The starting design is an antibody Fv, a heavy and a light variable domain, posed against a DUF6894 family protein from Bradyrhizobium; the sequence shown may be only one domain of that protein. Nothing here has been tested at the bench: structures and outcomes alike are computed by a structure prediction model. Residues are numbered sequentially along each chain.

Target sequence: MTRYYFDLIGEVPARDFLGHECSSEMEAREHASFIAHRIGNEHPHFVKPGNQIAVREEGGDAFYQAPIALTSRSGHH

Starting design: VH: EVQLVESGGGLVQPGGSLRLSCAASGFTLFTYIIHWVRQAPGKGLEWVASINPVWDRIYYADSVKGRFTISADTSKNTAYLQMNSLRAEDTAVYYCARGDSSDDDDLLLLYWGQGTLVTVSS VL: DIQMTQSPSSLSASVGDRVTITCRASQSIGNYLAWYQQKPGKAPKLLIYSASKLQSGVPSRFSGSRSGTDFTLTISSLQPEDFATYYCQQSYARPSGEGTFGQGTKVEIK

In the starting model, the heavy chain makes all the notable contacts. From CDR-H1, F30 rests against target I39, H43 and F46, while T31 meets V12 and A14. CDR-H2 contributes most. The backbones of P53 and V54 hydrogen-bond to target R38, and the V54 side chain touches L8. The large ring of W55 covers F6, A14, R15, D16 and I35, and its side chain hydrogen-bonds to the backbone of F6. R57 forms a salt bridge with D16, lies against L18 and hydrogen-bonds to the backbone of G19. Framework residue T74 hydrogen-bonds to H43, and in CDR-H3, D106 sits against F17. The target surface is therefore mixed: greasy patches from F6, L8, F17, L18 and I39, with charged R15, D16 and R38 among them. This design is the first baseline.

## Design 1: heavy L29I/V54A/R57Y

Here's the takeaway for L29I/V54A/R57Y: binding is predicted to deteriorate sharply. The baseline is unchanged. L29 has no steady contact with the target, but V54 touches L8 and R57 holds D16, L18 and G19. V54A trims a greasy side chain, and R57Y exchanges a positive charge for a neutral aromatic ring with a hydroxyl. The model finds no trustworthy placement for the mutant, so the new contacts cannot be read. With three mutations made together, the loss cannot be pinned on any one of them.

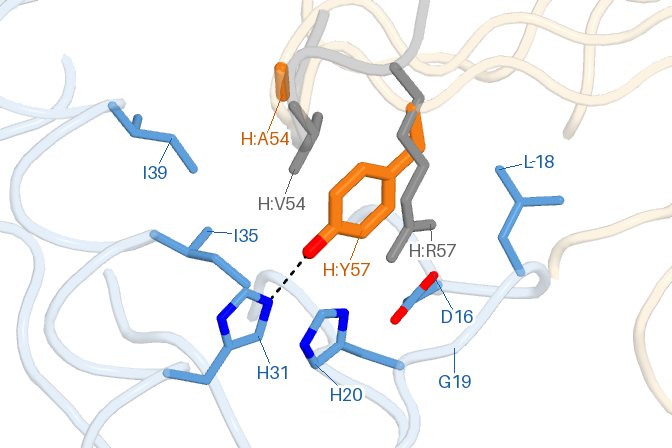
Close-up of heavy-chain R57Y and V54A, with old side chains gray, new ones orange, and target residues D16, L18, G19, H20, H31, I35 and I39 blue. Throughout, dashed lines are the polar contacts of just the one model drawn; the description keeps to bonds found in a majority of the models.

## Design 2: heavy T28Y

Following T28Y, the complex with the target is predicted to be far less stable. The starting design remains the baseline. T28, in CDR-H1, only grazes target V12. Tyrosine puts a much larger side chain there, and the model no longer settles on a dependable pose. Size is the likely reason, since a bulky ring may not fit where a small threonine does. This is a single mutation, so the predicted loss belongs to it alone.

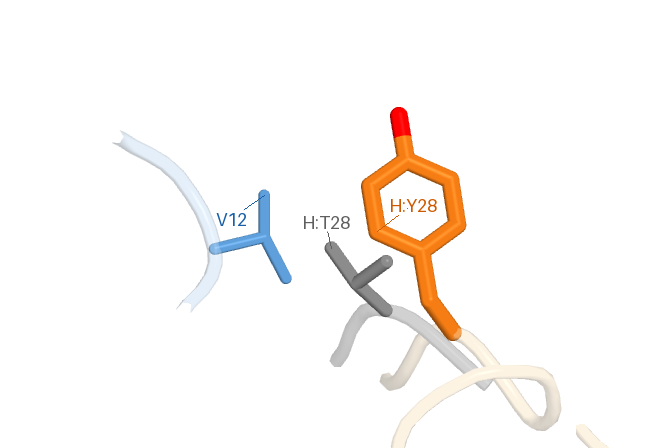
Close-up of heavy-chain T28Y beside target residue V12.

## Design 3: heavy D103Y

For D103Y, predicted binding to the target is lower. The baseline stays as it was. D103 lies in CDR-H3 and makes only marginal contact with target F17; Y103 makes no steady contact at all. An aromatic residue might be expected to suit a phenylalanine neighbor, but here the ring does not reach it in the model. So little contact is lost that it hardly accounts for the result.

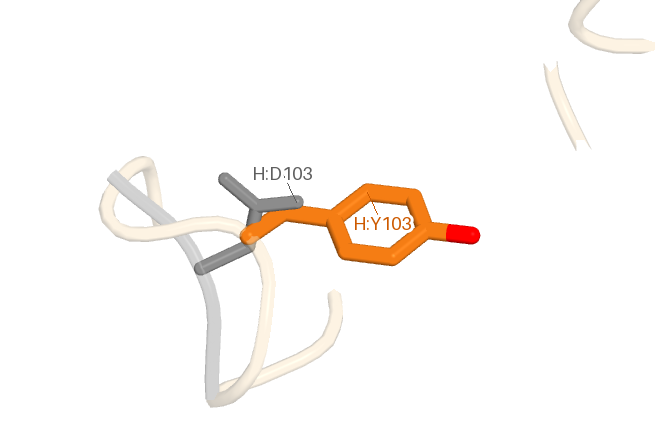
Close-up of heavy-chain D103Y, with no target residue close enough to be drawn.

## Design 4: heavy D106Y

Here's the takeaway for D106Y: binding is predicted to improve. This design becomes the new baseline. D106, also in CDR-H3, sits against target F17. Y106 keeps that neighbor and adds L18. The probable reason is that a broad aromatic ring suits these two greasy residues better than a small, charged aspartate does. As the only mutation, D106Y earns the predicted gain by itself.

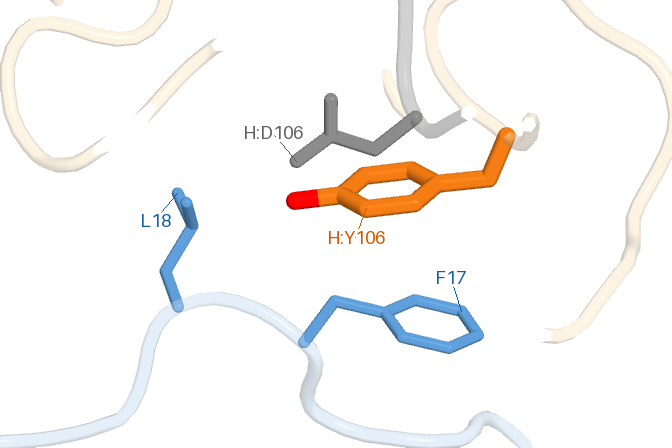
Close-up of heavy-chain D106Y beside target residues F17 and L18.

## Design 5: heavy W55F/S101N/D103P

Following W55F/S101N/D103P, the complex with the target is predicted to be far less stable. The baseline, now carrying Y106, is kept. W55 spans F6, A14, R15, D16 and I35 and hydrogen-bonds to the backbone of F6. Phenylalanine is still aromatic but smaller, and it cannot make that hydrogen bond. S101 has no steady contact, and D103 has only a faint one with F17. No reliable pose emerges for the mutant. Proline's stiff backbone could be disturbing CDR-H3, but the three mutations are not separated, so this remains a suspicion.

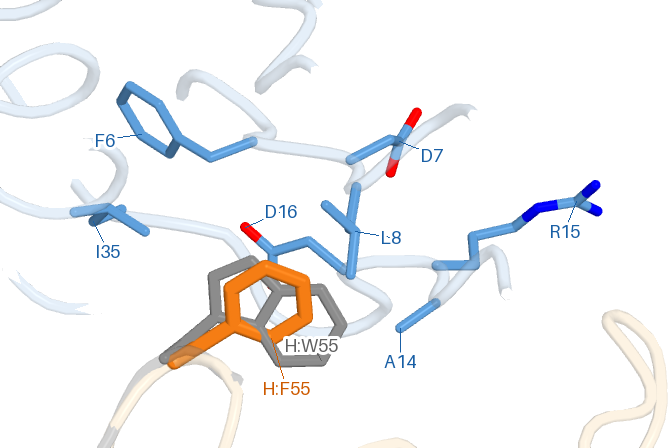
Close-up of heavy-chain W55F among target residues F6, D7, L8, A14, R15, D16 and I35.

## Design 6: heavy Y59T/D104E/Y106P

For Y59T/D104E/Y106P, predicted binding to the target is much lower. The baseline does not change. Y59, in CDR-H2, rests against target L18; D104 has a slight contact with F17; Y106 covers F17 and L18. The mutant has no pose clear enough to show what replaces these contacts. One plausible contributor is the loss of the Y106 ring, whose arrival alone was predicted to help. Y59T removes a second ring, however, and the shares cannot be divided.

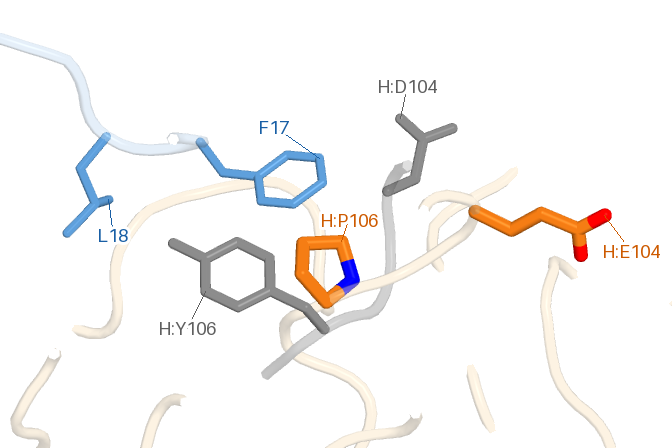
Close-up of heavy-chain Y106P and D104E near target residues F17 and L18.

## Design 7: heavy P53Q/V54F/W55L

Here's the takeaway for P53Q/V54F/W55L: binding is predicted to deteriorate sharply. The baseline holds its place. This time the model does give a readable pose, though a shifted one. F54 gains ground, touching A14 and I39 as well as L8, and keeps its backbone hydrogen bond to R38. Q53 loses its own backbone hydrogen bond to R38 and is left with a glancing contact. L55 reaches only D16 and I35, without the hydrogen bond to F6. Elsewhere, T28 and T31 let go of V12, and R57 lets go of L18. A likely reason is that leucine, smaller than tryptophan and not aromatic, cannot cover the same surface, though all three mutations arrive together.

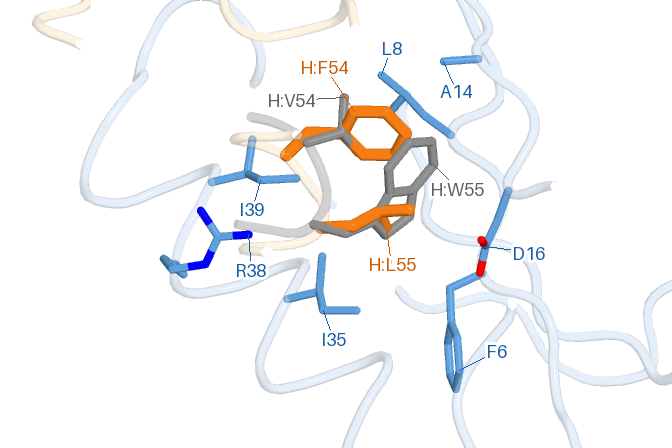
Close-up of heavy-chain W55L and V54F among target residues F6, L8, A14, D16, I35, R38 and I39.

## Design 8: heavy N52Y/W55F/R57Y

Following N52Y/W55F/R57Y, the complex with the target is predicted to be more stable. This design becomes the new baseline. N52 has no steady contact, whereas Y52 meets A14, R15 and F17 and its side chain hydrogen-bonds to the backbone of R15. F55 keeps F6, A14, R15 and D16 but gives up I35 and the hydrogen bond to F6. Y57 trades the salt bridge with D16 for a hydrogen bond to it, and touches D16, F17 and L18 while leaving G19.

Around them, T31 gains F46 but loses A14, I33 gains F17, and V54 gains I39. T28 loses V12, and P53 loses its backbone hydrogen bond to R38. The gain may come from tyrosine's dual nature, a greasy ring with a polar hydroxyl, on a surface that offers both kinds of partner. The three mutations share the credit.

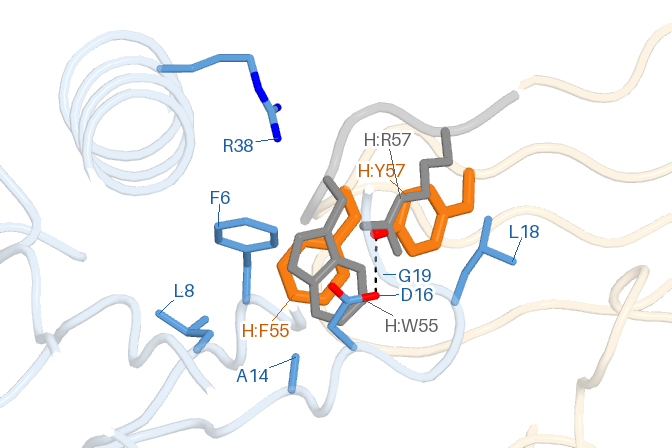
Close-up of heavy-chain W55F and R57Y among target residues F6, L8, A14, D16, L18, G19 and R38.

## Design 9: heavy D56G

For D56G, predicted binding to the target is lower. The baseline from N52Y/W55F/R57Y stands. In it, D56 forms a salt bridge with target R38. Glycine has no side chain, and G56 keeps only a trace of contact with R38. The lost pairing of opposite charges is the likely reason, and no other mutation clouds the comparison.

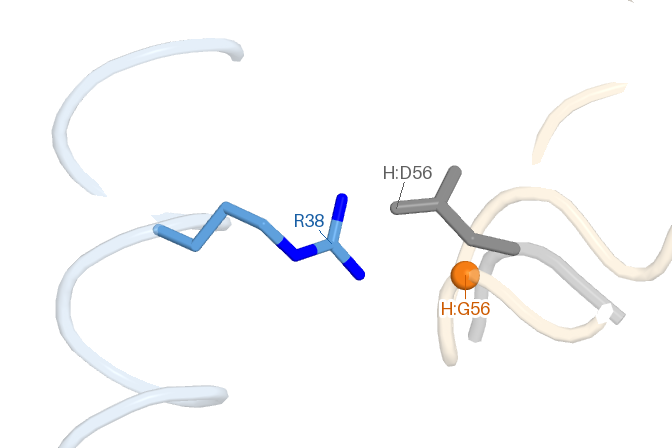
Close-up of heavy-chain D56G beside target residue R38.

## Design 10: heavy Y57V

Here's the takeaway for Y57V: binding is predicted to deteriorate sharply. The baseline is retained. Y57 hydrogen-bonds to D16 and lies against D16, F17 and L18; V57 holds on to L18 alone. Valine is greasy enough for L18 but small, and it has no polar group to offer D16, which probably explains the loss. As a single mutation, it shows how much the model relies on the side chain at this position.

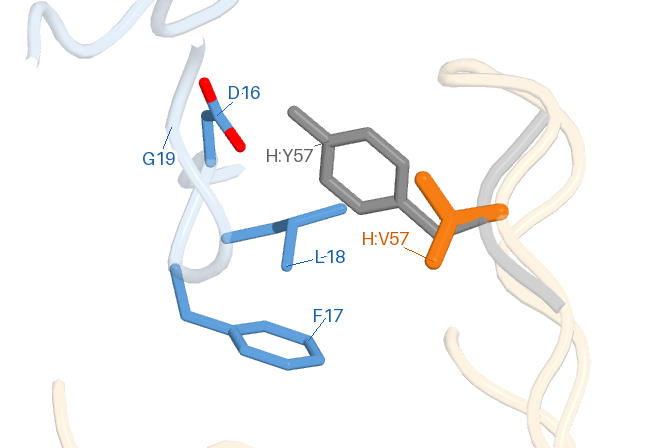
Close-up of heavy-chain Y57V among target residues D16, F17, L18 and G19.

## Design 11: heavy I33L

Following I33L, the complex with the target is predicted to be about equally stable. The baseline is not replaced. I33, in CDR-H1, touches F17, and L33 does the same. Isoleucine and leucine are equally greasy and equal in atom count, differing only in branching, so a near-tie is unsurprising.

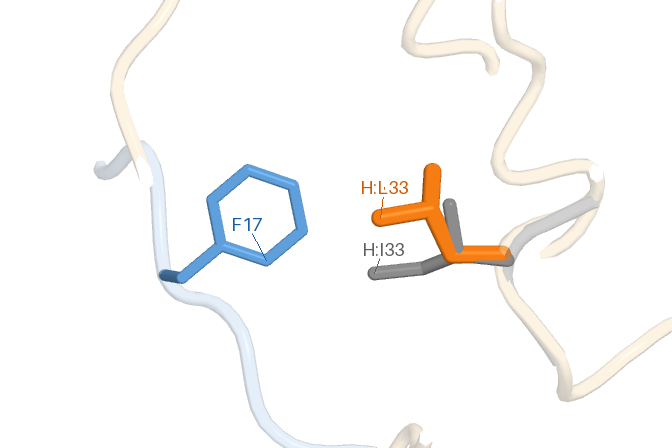
Close-up of heavy-chain I33L beside target residue F17.

## Design 12: heavy F30I/F55R/D104H

For F30I/F55R/D104H, predicted binding to the target is much lower. The baseline is untouched. F30 rests on I39, H43 and F46; F55 covers F6, A14, R15 and D16; D104 forms a salt bridge with R15. The mutant yields no pose firm enough to interpret. One possible reason is charge, since F55R would bring a positive side chain close to the positive R15. The three mutations are not tested apart, so the blame stays shared.

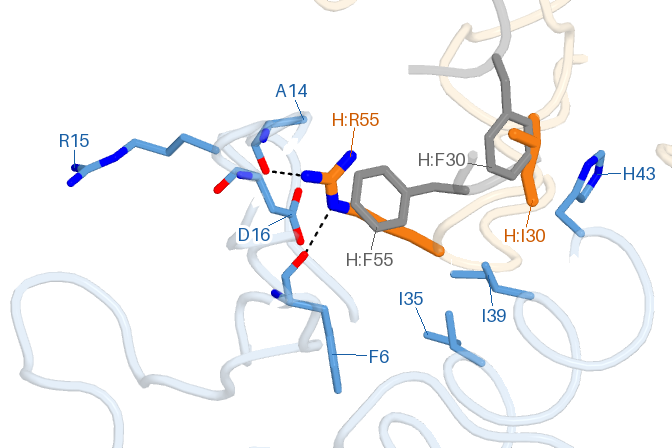
Close-up of heavy-chain F55R and F30I among target residues F6, A14, R15, D16, I35, I39 and H43.

## Design 13: heavy F55Y/Y57K/Y59I

Here's the takeaway for F55Y/Y57K/Y59I: binding is predicted to hold roughly steady. The baseline is carried forward unchanged. Y55 hydrogen-bonds to the backbones of F6, L8 and A14 and gains I35, but leaves R15. K57 loses D16 and F17, keeps L18, and hydrogen-bonds to the backbone of G19. I59 keeps L18 and drops F17, while T31 picks up A14. New polar contacts may be offsetting the lost ones, but the combined result cannot show the effect of each mutation.

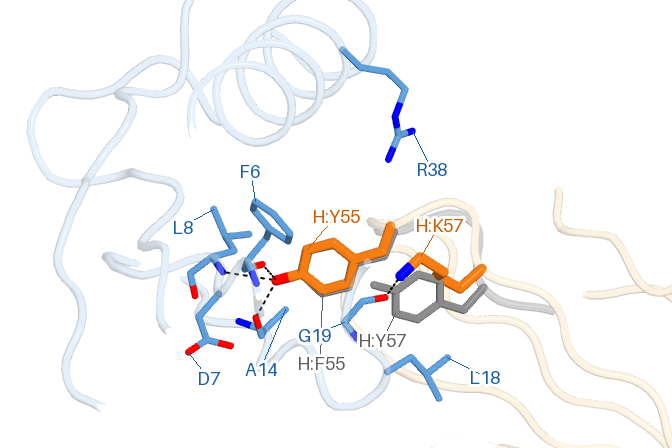
Close-up of heavy-chain F55Y and Y57K among target residues F6, D7, L8, A14, L18, G19 and R38.

## Design 14: heavy Y59R/D104N, light R94H

Following heavy Y59R/D104N with light R94H, the complex with the target is predicted to be about equally stable. The baseline remains in place. Y59 gives up F17 and L18, and R59 finds no steady partner. N104, having no charge, loses the salt bridge with R15. Light-chain residue 94, in CDR-L3, has no steady contact before or after. The only listed gain is T31 against A14, which seems small beside these losses, so the contacts do not explain the near-tie.

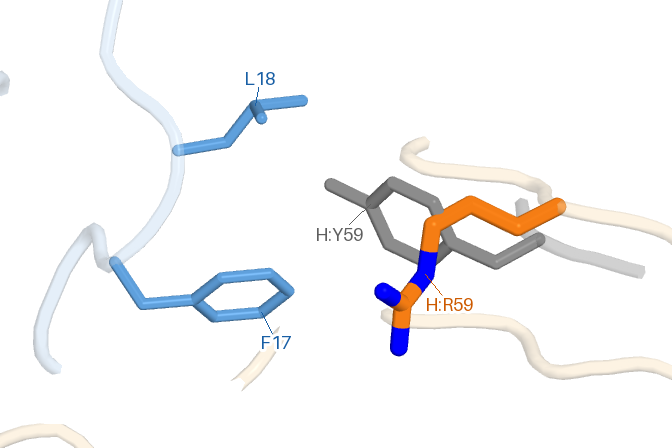
Close-up of heavy-chain Y59R beside target residues F17 and L18.

## Design 15: light R94E

For light-chain R94E, predicted binding to the target is lower. The baseline is kept. Neither R94 nor E94 makes steady contact with the target, so the listed contacts offer no explanation. The mutation does reverse the side chain's charge, but nothing in the model ties that to a particular target residue.

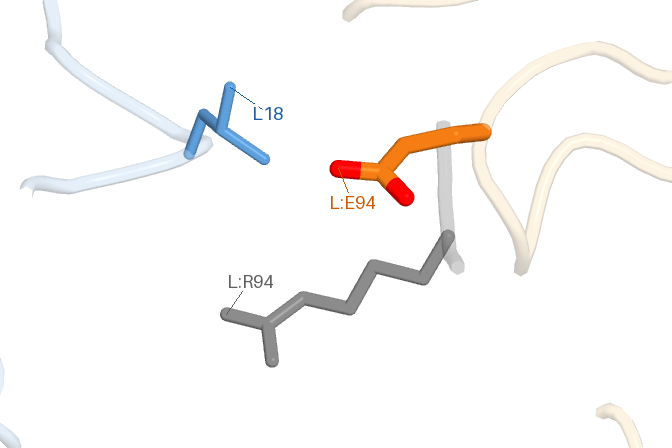
Close-up of light-chain R94E, with the old binder laid onto the new pose and target residue L18 drawn.

## The final design

The best design overall is the last baseline: the starting antibody with heavy-chain N52Y, W55F, R57Y and D106Y. Its binding is predicted to be far better than that of the starting design, though the model is only moderately confident in the interface.

Final design: VH: EVQLVESGGGLVQPGGSLRLSCAASGFTLFTYIIHWVRQAPGKGLEWVASIYPVFDYIYYADSVKGRFTISADTSKNTAYLQMNSLRAEDTAVYYCARGDSSDDDYLLLLYWGQGTLVTVSS VL: DIQMTQSPSSLSASVGDRVTITCRASQSIGNYLAWYQQKPGKAPKLLIYSASKLQSGVPSRFSGSRSGTDFTLTISSLQPEDFATYYCQQSYARPSGEGTFGQGTKVEIK

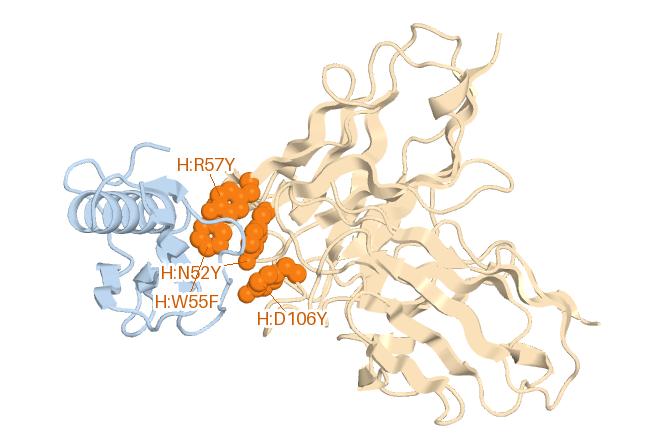
The whole final complex, with the target pale blue, the binder pale orange, and the side chains that differ from the start shown as orange spheres.

## What this target wants from a binder

The predictions favor a heavy-chain interface built around CDR-H2, with support from CDR-H1 and CDR-H3. Aromatic side chains suit the F17 and L18 patch. At 106, tyrosine beats aspartate on its own; at 52, tyrosine is favored only as part of a set. Position 55 appears to want an aromatic ring: tryptophan, phenylalanine and tyrosine all occur in competitive designs, while leucine and arginine occur only in designs that fare much worse, always with other mutations.

Position 57 favors a side chain that reaches past L18 to a polar partner. Tyrosine does this through D16, and lysine, in a mixed design, through the backbone of G19; valine alone is costly. Context matters, since tyrosine at 57 also appears in a failed combination. At 56, an acid to pair with R38 is worth keeping.

Other positions carry less certain lessons. Either isoleucine or leucine serves at 33. Position 59 seems tolerant, as isoleucine and arginine both appear in near-ties. The pairing of D104 with R15 looks dispensable in one combination, so it should not be treated as essential. F30 covers a greasy patch, but its replacement was never tested alone.

The predictions advise against a bulky ring at 28, tyrosine at 103, and an acid at light-chain 94. Proline in CDR-H3 appears only in designs that fare much worse, which is grounds for caution rather than proof.